Mutating a nanobody against a bacterial RNase A-like domain

The target is an RNase A-like domain-containing protein from Acetobacter papayae.

Target sequence: MQEGRTLPRADTGGYLTASGQPSSSNHEVGGYTLQRHVYLTKADIEERFTKEKHFAVSLFLSKEDAERAIHKVLVDNSDKIEDWLTHTGVGARLEIEGYISGKGAVVIESVNRQHKAARRIRVTIVSKELRGMAYYIHTVRLYQ

Starting nanobody, numbered sequentially along the chain: EVQLVESGGGLVQAGGSLRLSCVASGITKISKVNAWYRQPPGNERDWVATINRYSTRYADSVKGRFTVSRDNAKNTLYLQMNSLEPEDTATYYCWDQIKFIWGQGTLVTVSS

Co-folded model of the target and the binder:
Amino acid sequence: MQEGRTLPRADTGGYLTASGQPSSSNHEVGGYTLQRHVYLTKADIEERFTKEKHFAVSLFLSKEDAERAIHKVLVDNSDKIEDWLTHTGVGARLEIEGYISGKGAVVIESVNRQHKAARRIRVTIVSKELRGMAYYIHTVRLYQ
Amino acid sequence: EVQLVESGGGLVQAGGSLRLSCVASGITKISKVNAWYRQPPGNERDWVATINRYSTRYADSVKGRFTVSRDNAKNTLYLQMNSLEPEDTATYYCWDQIKFIWGQGTLVTVSS
């Protein structure tokens, strides 16, 4: 289930952080997520409102903010993910949710182009081994 | 406090074998999803092998020579390294992919 009806694309990478862990910056999942939620120009945002008819556009303010938020949600849900991987087959999906600080992500509302802090995040992961990781990030959604 | 501790590294001649161990200490058990990485001198950390409940996977450069395994009763992850080559010289790290915990590393030196 997708918020805002984004184009479907499979995320294909593992997860890395700036602390020297493997980095998600080298995977297509991060690339698609980065293009849709990090590397937006003002023109890209307006196109979503005017041509794609979105009611809201959400984005991270930097790649580092996206990686930090995603890492936190994965860590906070680690027991759930481990249990799911133990009992699931290849291709299964899991949605996990969490809270983020609100300083690194925004939701821009169509009506007034009003910027609101994004404080909630939903991440969909897929059970499929890629680049050494047992799962990959399929989608990321941000909310107030 | 949770730590992953690698051991079993050392100096070995090309063609030799080593077995690395990674033990989770404290109250934490090793998860079902683990990996080995290595960092050659002056280079970035590279993936070596991953074990989960359903499969083991290997980087192309180590397939057929390295075997990852786990002993849950001993809370230990293993990497059996056979037919070692000088290019295998690196610090080897274990990585808990679920808990996001790295070990401290163990140095493997393969002399020609």

Every structure described here is a computed model, and every binding outcome is a prediction drawn from those models rather than a measurement.

Round 1 makes three mutations in the nanobody: K32L and V33F in CDR1, and F100M in CDR3. Lys32 hydrogen-bonds through its backbone to target Glu82, Val33 rests on target Ala134, and Phe100 lies against target Tyr15, His71, Leu74 and Val75. Predicted affinity rises, and this variant becomes the parent sequence. The nanobody settles in a new position, with Leu32 keeping the backbone bond and Met100 keeping its predecessor's partners except Tyr15. Phe33 spans target Glu82, Leu85 and Ala134, plausibly filling space between helix and loop, though no one mutation can be given the credit.

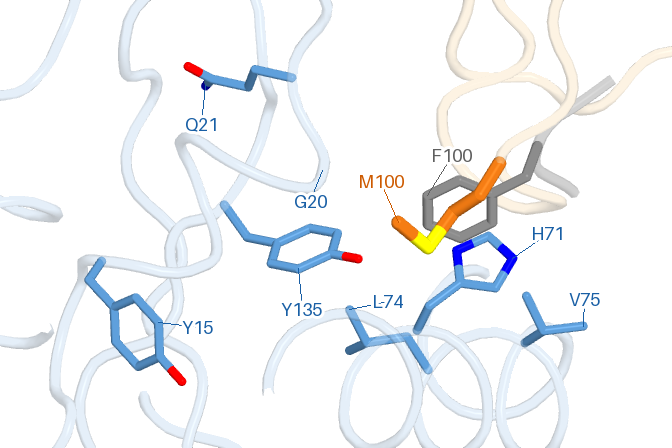
F100M near target His71, Leu74 and Val75, with the old side chain gray, the new one orange and target residues blue. Dashes in these pictures mark polar contacts in a single prediction; the description keeps to bonds found in a majority of the models.

Round 2 tests I98V in CDR3, where Ile98 leans on Ser78 and Glu82 of a target helix. Predicted affinity falls sharply, so the parent sequence stays. Val98 touches the same residues, while the nanobody's Phe33 loses contact with target Glu82. One methyl group fewer may loosen the packing in this setting, but the contacts hardly explain so large an effect.

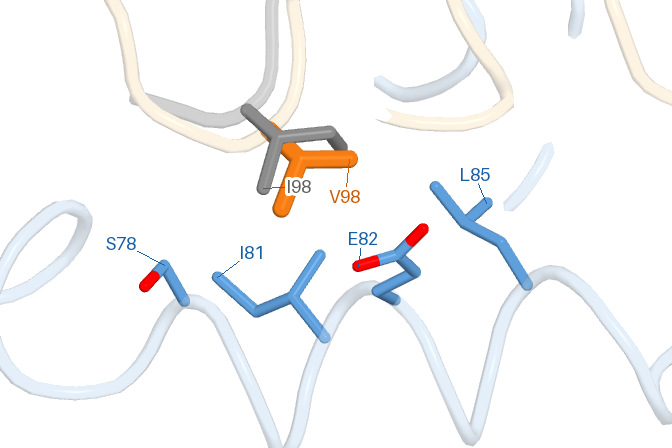
I98V beside target Ser78, Ile81, Glu82 and Leu85.

In round 3, F33I replaces the ring that touches target Glu82, Leu85 and Ala134. The result is a steep fall in predicted affinity, and the mutation is dropped. The model cannot place this variant reliably. Isoleucine is also hydrophobic, so the reach or flat shape of phenylalanine probably matters here.

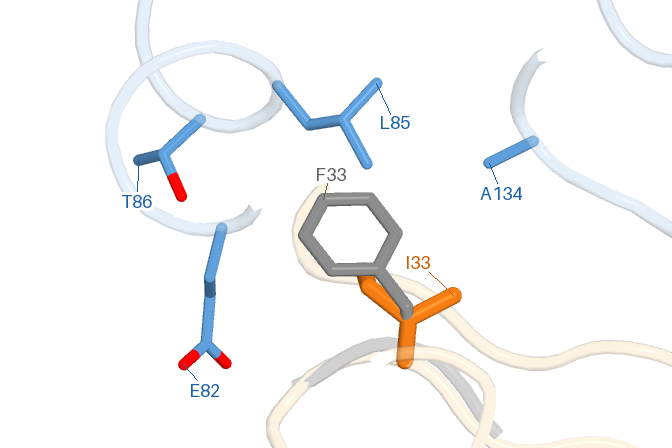
F33I laid onto the parent's pose, near target Glu82, Leu85, Thr86 and Ala134.

Round 4 introduces R57I in CDR2, where Arg57 forms a salt bridge with Glu129 in a target loop. Predicted affinity falls, and arginine is retained. The nanobody moves, and Ile57 still touches that glutamate but cannot pair with its charge, the likely cause of the loss.

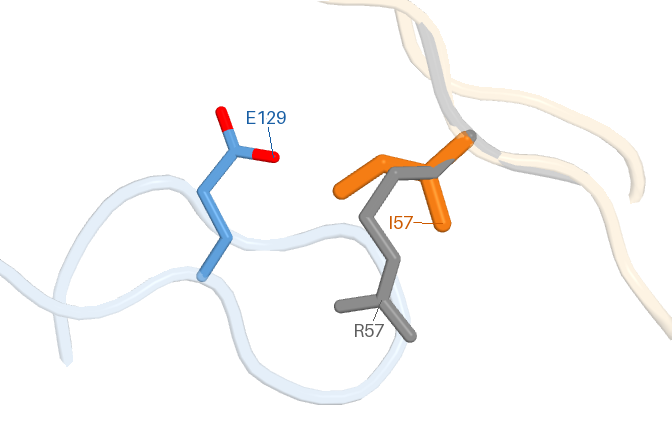
R57I beside target Glu129, with the parent laid onto the variant's pose.

Round 5 tries S31K in CDR1, at a serine that only grazes target Glu82. Again predicted affinity falls, leaving the parent sequence unchanged. Despite the nearby acid, Lys31 finds no lasting partner. The nanobody repositions, gaining contacts elsewhere while its Leu32 and Phe33 lose theirs with target Glu82, which suggests that a long side chain fits poorly here.

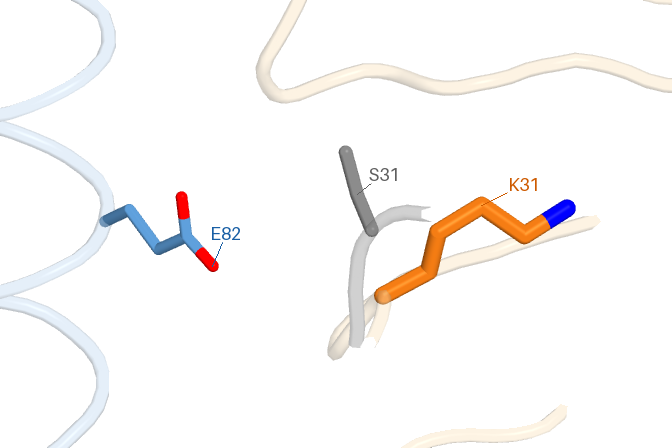
S31K near target Glu82.

Round 6 combines Q97A, I98V and K99R in CDR3. Gln97 touches target Met133 and hydrogen-bonds to the backbone of target Gly132 and Ala134. Ile98 meets target Ser78 and Glu82, and Lys99 brushes target Val75. Predicted affinity rises, and all three mutations enter the parent sequence. In the adjusted complex, Ala97 bonds backbone to backbone with target Ala134, Val98 meets target Ile81 and Glu82, and Arg99 forms salt bridges with target Asp79 and Glu82. Closer approach and charge pairing may both help. I98V was costly alone, so either its neighbors change what fits or their benefit outweighs its cost.

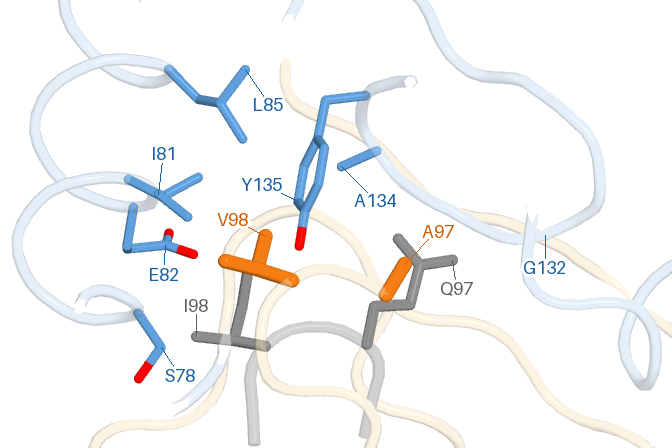
I98V and Q97A among target Ile81, Glu82, Gly132 and Ala134.

Round 7 brings together T50S in CDR2 with V98N and R99F. Thr50 skims target Glu129, Val98 touches target Ile81 and Glu82, and Arg99 lies on target Ser78 while pairing with the nearby acids. Predicted affinity falls a long way, and none is kept. No dependable complex emerges. Putting a polar amide against target Ile81 and removing the positive charge are both plausible causes.

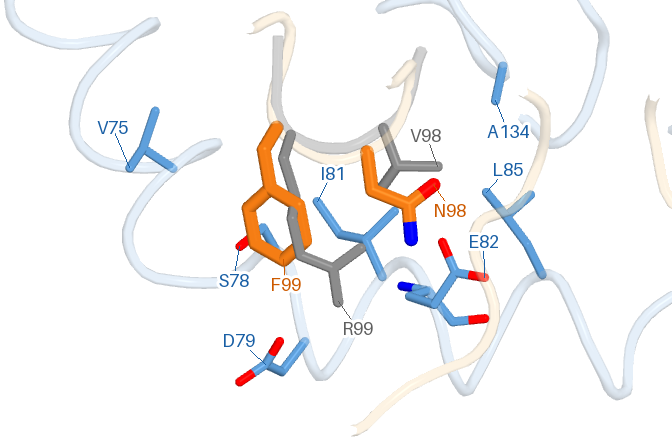
V98N and R99F laid onto the parent's pose, near target Asp79, Ile81 and Glu82.

The mutations of round 8 are F33W, A97F and R99L. Phe33 now touches target Leu85 and Ala134, Ala97 sits against target Met133 and Ala134, and Arg99 pairs with target Asp79 and Glu82. There is a large fall in predicted affinity, so the parent sequence stands. The variant's placement is uncertain. Larger rings may crowd the target loop, and leucine cannot form salt bridges, but these effects cannot be separated.

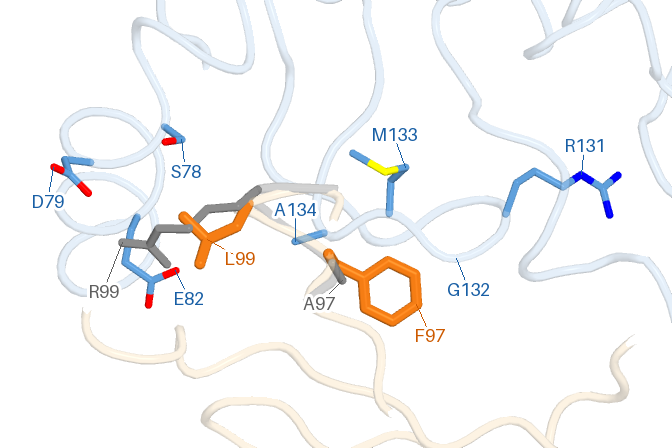
R99L and A97F laid onto the parent's pose, near target Asp79, Glu82, Met133 and Ala134.

Round 9 makes S31N, L32I and, in CDR2, R53S. Ser31 and the Leu32 backbone hydrogen-bond to target Glu82, Leu32 also touches target Thr86, and Arg53 bonds to the backbone of target Leu85 and Thr86. Predicted affinity falls markedly, and the set is discarded. As the nanobody shifts, Asn31 merely touches target Glu82, Ile32 rests on target Leu85 and Thr86, and Ser53 has no persistent contact. Losing the hydrogen bonds around this end of the helix is a likely explanation.

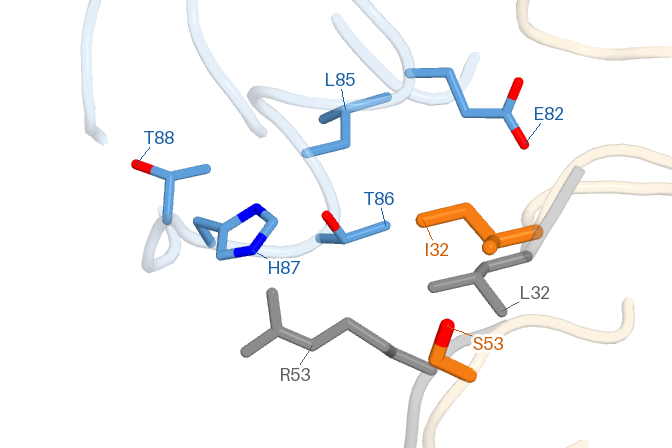
L32I and R53S near target Glu82, Leu85 and Thr86.

Round 10 tests R57K, at the arginine paired with target Glu129. Predicted affinity rises, and Lys57 joins the parent sequence. The salt bridge survives and the nanobody resettles: Leu32 and Phe33 now press against target Glu82 and Ala35 reaches target Gly132, although Ser31 and Asn52 lose hydrogen bonds. Taken with R57I, this suggests that the site needs a positive charge and that the slimmer lysine allows a better overall fit.

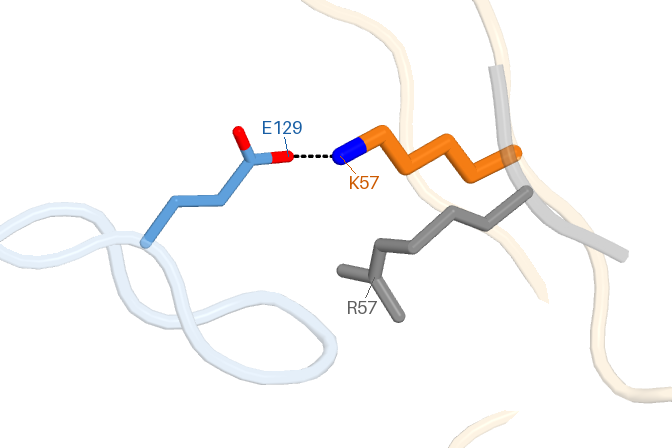
R57K beside target Glu129.

Round 11 combines F33Y, R53P and A97N. Phe33 contacts target Glu82 and Leu85, Arg53 rests on target Thr86, and Ala97 lightly touches target Gly132, Ala134 and Tyr135. Predicted affinity falls, and the parent sequence is kept. Tyr33 adds hydrogen bonds to target Leu85 and Thr86, and Asn97 bonds to the backbone of target Ala134. However, Pro53 makes no stable contact, and the nanobody's Trp95 loses its hold on target Gly132 and Met133. The new bonds apparently do not repay these losses.

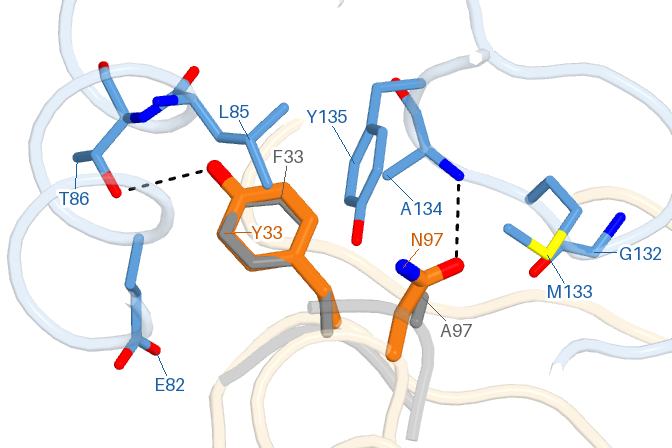
F33Y and A97N among target Leu85, Thr86, Met133 and Ala134.

Round 12 applies K57R with the CDR3 mutations W95H and A97W. Lys57 pairs with target Glu129, Trp95 bonds to the backbone of target Gly132 and lies on target Met133, and Ala97 just reaches the same loop. Predicted affinity falls steeply, and nothing is carried forward. The model finds no trustworthy arrangement. Arg57 was accommodated earlier, so suspicion rests mainly on the smaller ring at 95 and the added bulk at 97.

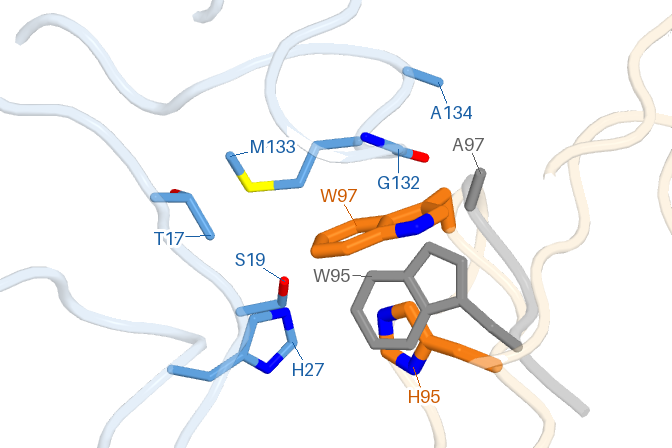
A97W and W95H near target Gly132, Met133 and Ala134.

In round 13, V98A trims a side chain nestled against target Ser78, Ile81 and Glu82, at a residue whose backbone bonds to target Tyr135. A large fall in predicted affinity follows, and valine stays. The variant cannot be docked with confidence. Alanine could still make the backbone bond, so the likely deficit is nonpolar bulk against the helix.

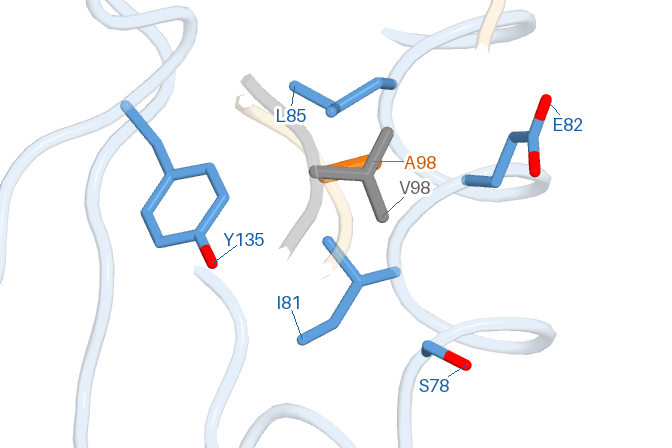
V98A among target Ser78, Ile81, Glu82 and Tyr135.

Round 14 makes S31Y, A97Y and V98Q. Ser31 lies at the fringe of target Glu82, Ala97 skirts the target loop around Ala134, and Val98 sits against target Ser78, Ile81 and Glu82. Predicted affinity falls far below that of the parent sequence, which is retained. Without a reliable complex, one can only infer that rings at two small positions, or a polar group at 98, spoil the fit.

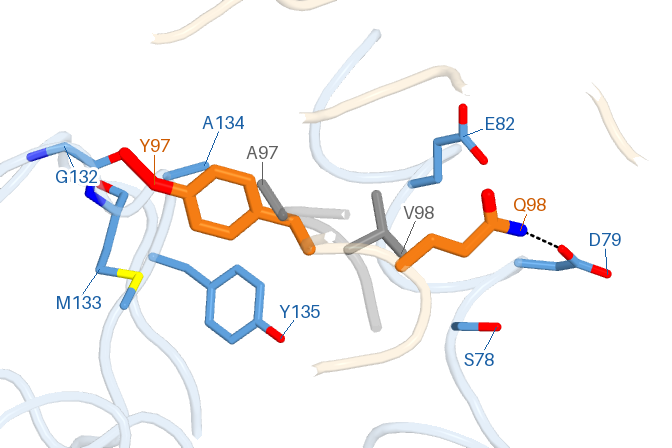
V98Q and A97Y near target Ser78, Glu82, Met133 and Ala134.

Round 15 groups L32F, F33W and V98N. All three original residues touch target Glu82, with Phe33 also reaching target Leu85 and Val98 target Ile81. Predicted affinity falls heavily, and the mutations are set aside. The binding geometry is unresolved. Larger rings may overcrowd the helix face, and asparagine again removes a nonpolar contact, though neither effect is isolated.

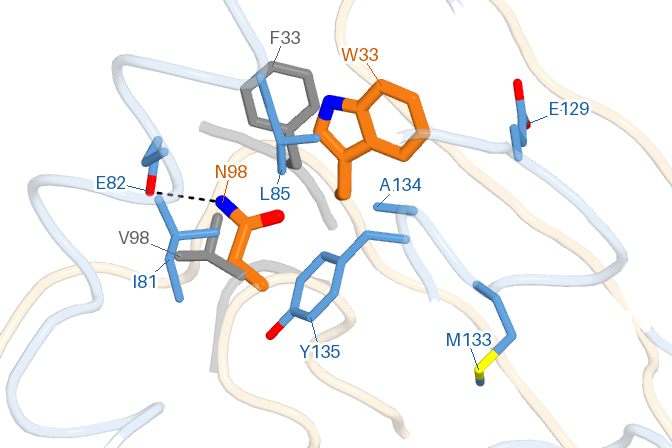
V98N and F33W near target Ile81, Glu82, Leu85 and Ala134.

Round 16 tests T50W, R99Y and M100T. Thr50 has marginal contact with target Glu129, Arg131 and Gly132, Arg99 now lies along target Val75 and Ser78, and Met100 touches target Leu74 and Tyr135. The fall in predicted affinity is large, so the parent sequence holds. No convincing placement is found. Tryptophan may be too big beside the loop, tyrosine lacks arginine's charge, and threonine may be too short for the hydrophobic patch.

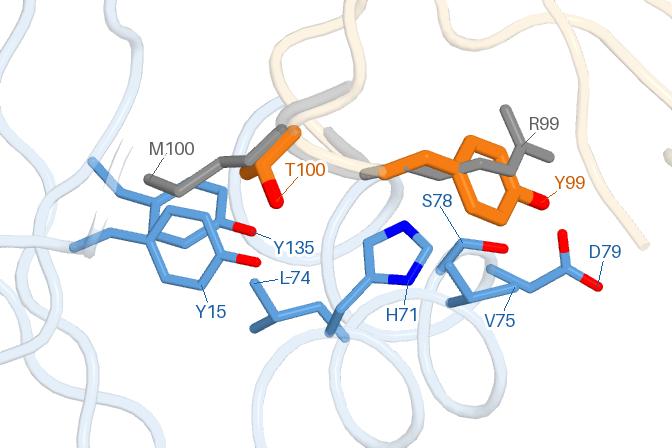
M100T and R99Y laid onto the parent's pose, near target Leu74, Val75, Ser78 and Tyr135.

Round 17 introduces S31H, where serine makes only slight contact with target Glu82. Predicted affinity falls sharply, and serine remains. His31 gains no regular partner, and the nanobody moves so that Phe33, Ala35 and Trp47 lose contacts with target Glu82, Gly132 and Arg131, respectively, despite new hydrogen bonds from CDR2. As with lysine, a larger residue here seems to disturb the interface indirectly.

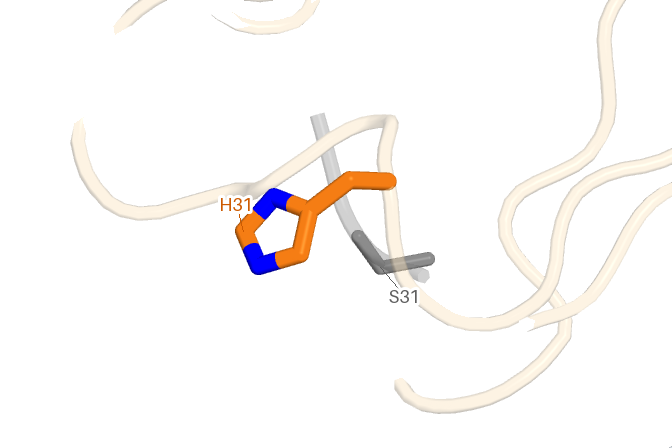
S31H, with the parent laid onto the variant's pose and no target residue close enough to be drawn.

The best design is the one from round 10, carrying K32L, V33F, R57K, Q97A, I98V, K99R and F100M. Its predicted affinity is far above that of the starting nanobody, and its interface is modeled with confidence.

Final sequence: EVQLVESGGGLVQAGGSLRLSCVASGITKISLFNAWYRQPPGNERDWVATINRYSTKYADSVKGRFTVSRDNAKNTLYLQMNSLEPEDTATYYCWDAVRMIWGQGTLVTVSS

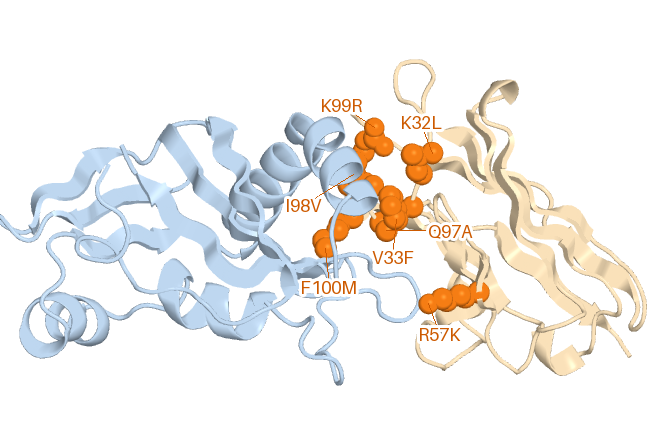
The final complex, with the target pale blue, the nanobody pale orange and side chains that differ from the start as orange spheres.

The predictions favor a binder that grips both the target's helical surface from His71 to Thr86 and its loop from Glu129 to Ala134. On the helical side, they favor Phe33 against target Glu82 and Leu85, and a branched nonpolar residue at 98 against target Ile81, with valine or isoleucine depending on context. Leu32, Arg53, Arg99 and Met100 complete this surface, although those positions were changed only in combinations. On the loop side, the models favor a positive charge at 57, preferably lysine, opposite target Glu129, with Trp95 on target Gly132 and Met133 and a small residue at 97.

The predictions argue against enlarging Ser31, replacing Phe33 with isoleucine, shrinking 98 to alanine or removing the charge at 57. Less directly, they also disfavor aromatic rings at 97, tryptophan at 33, polar residues at 98 and uncharged residues at 99.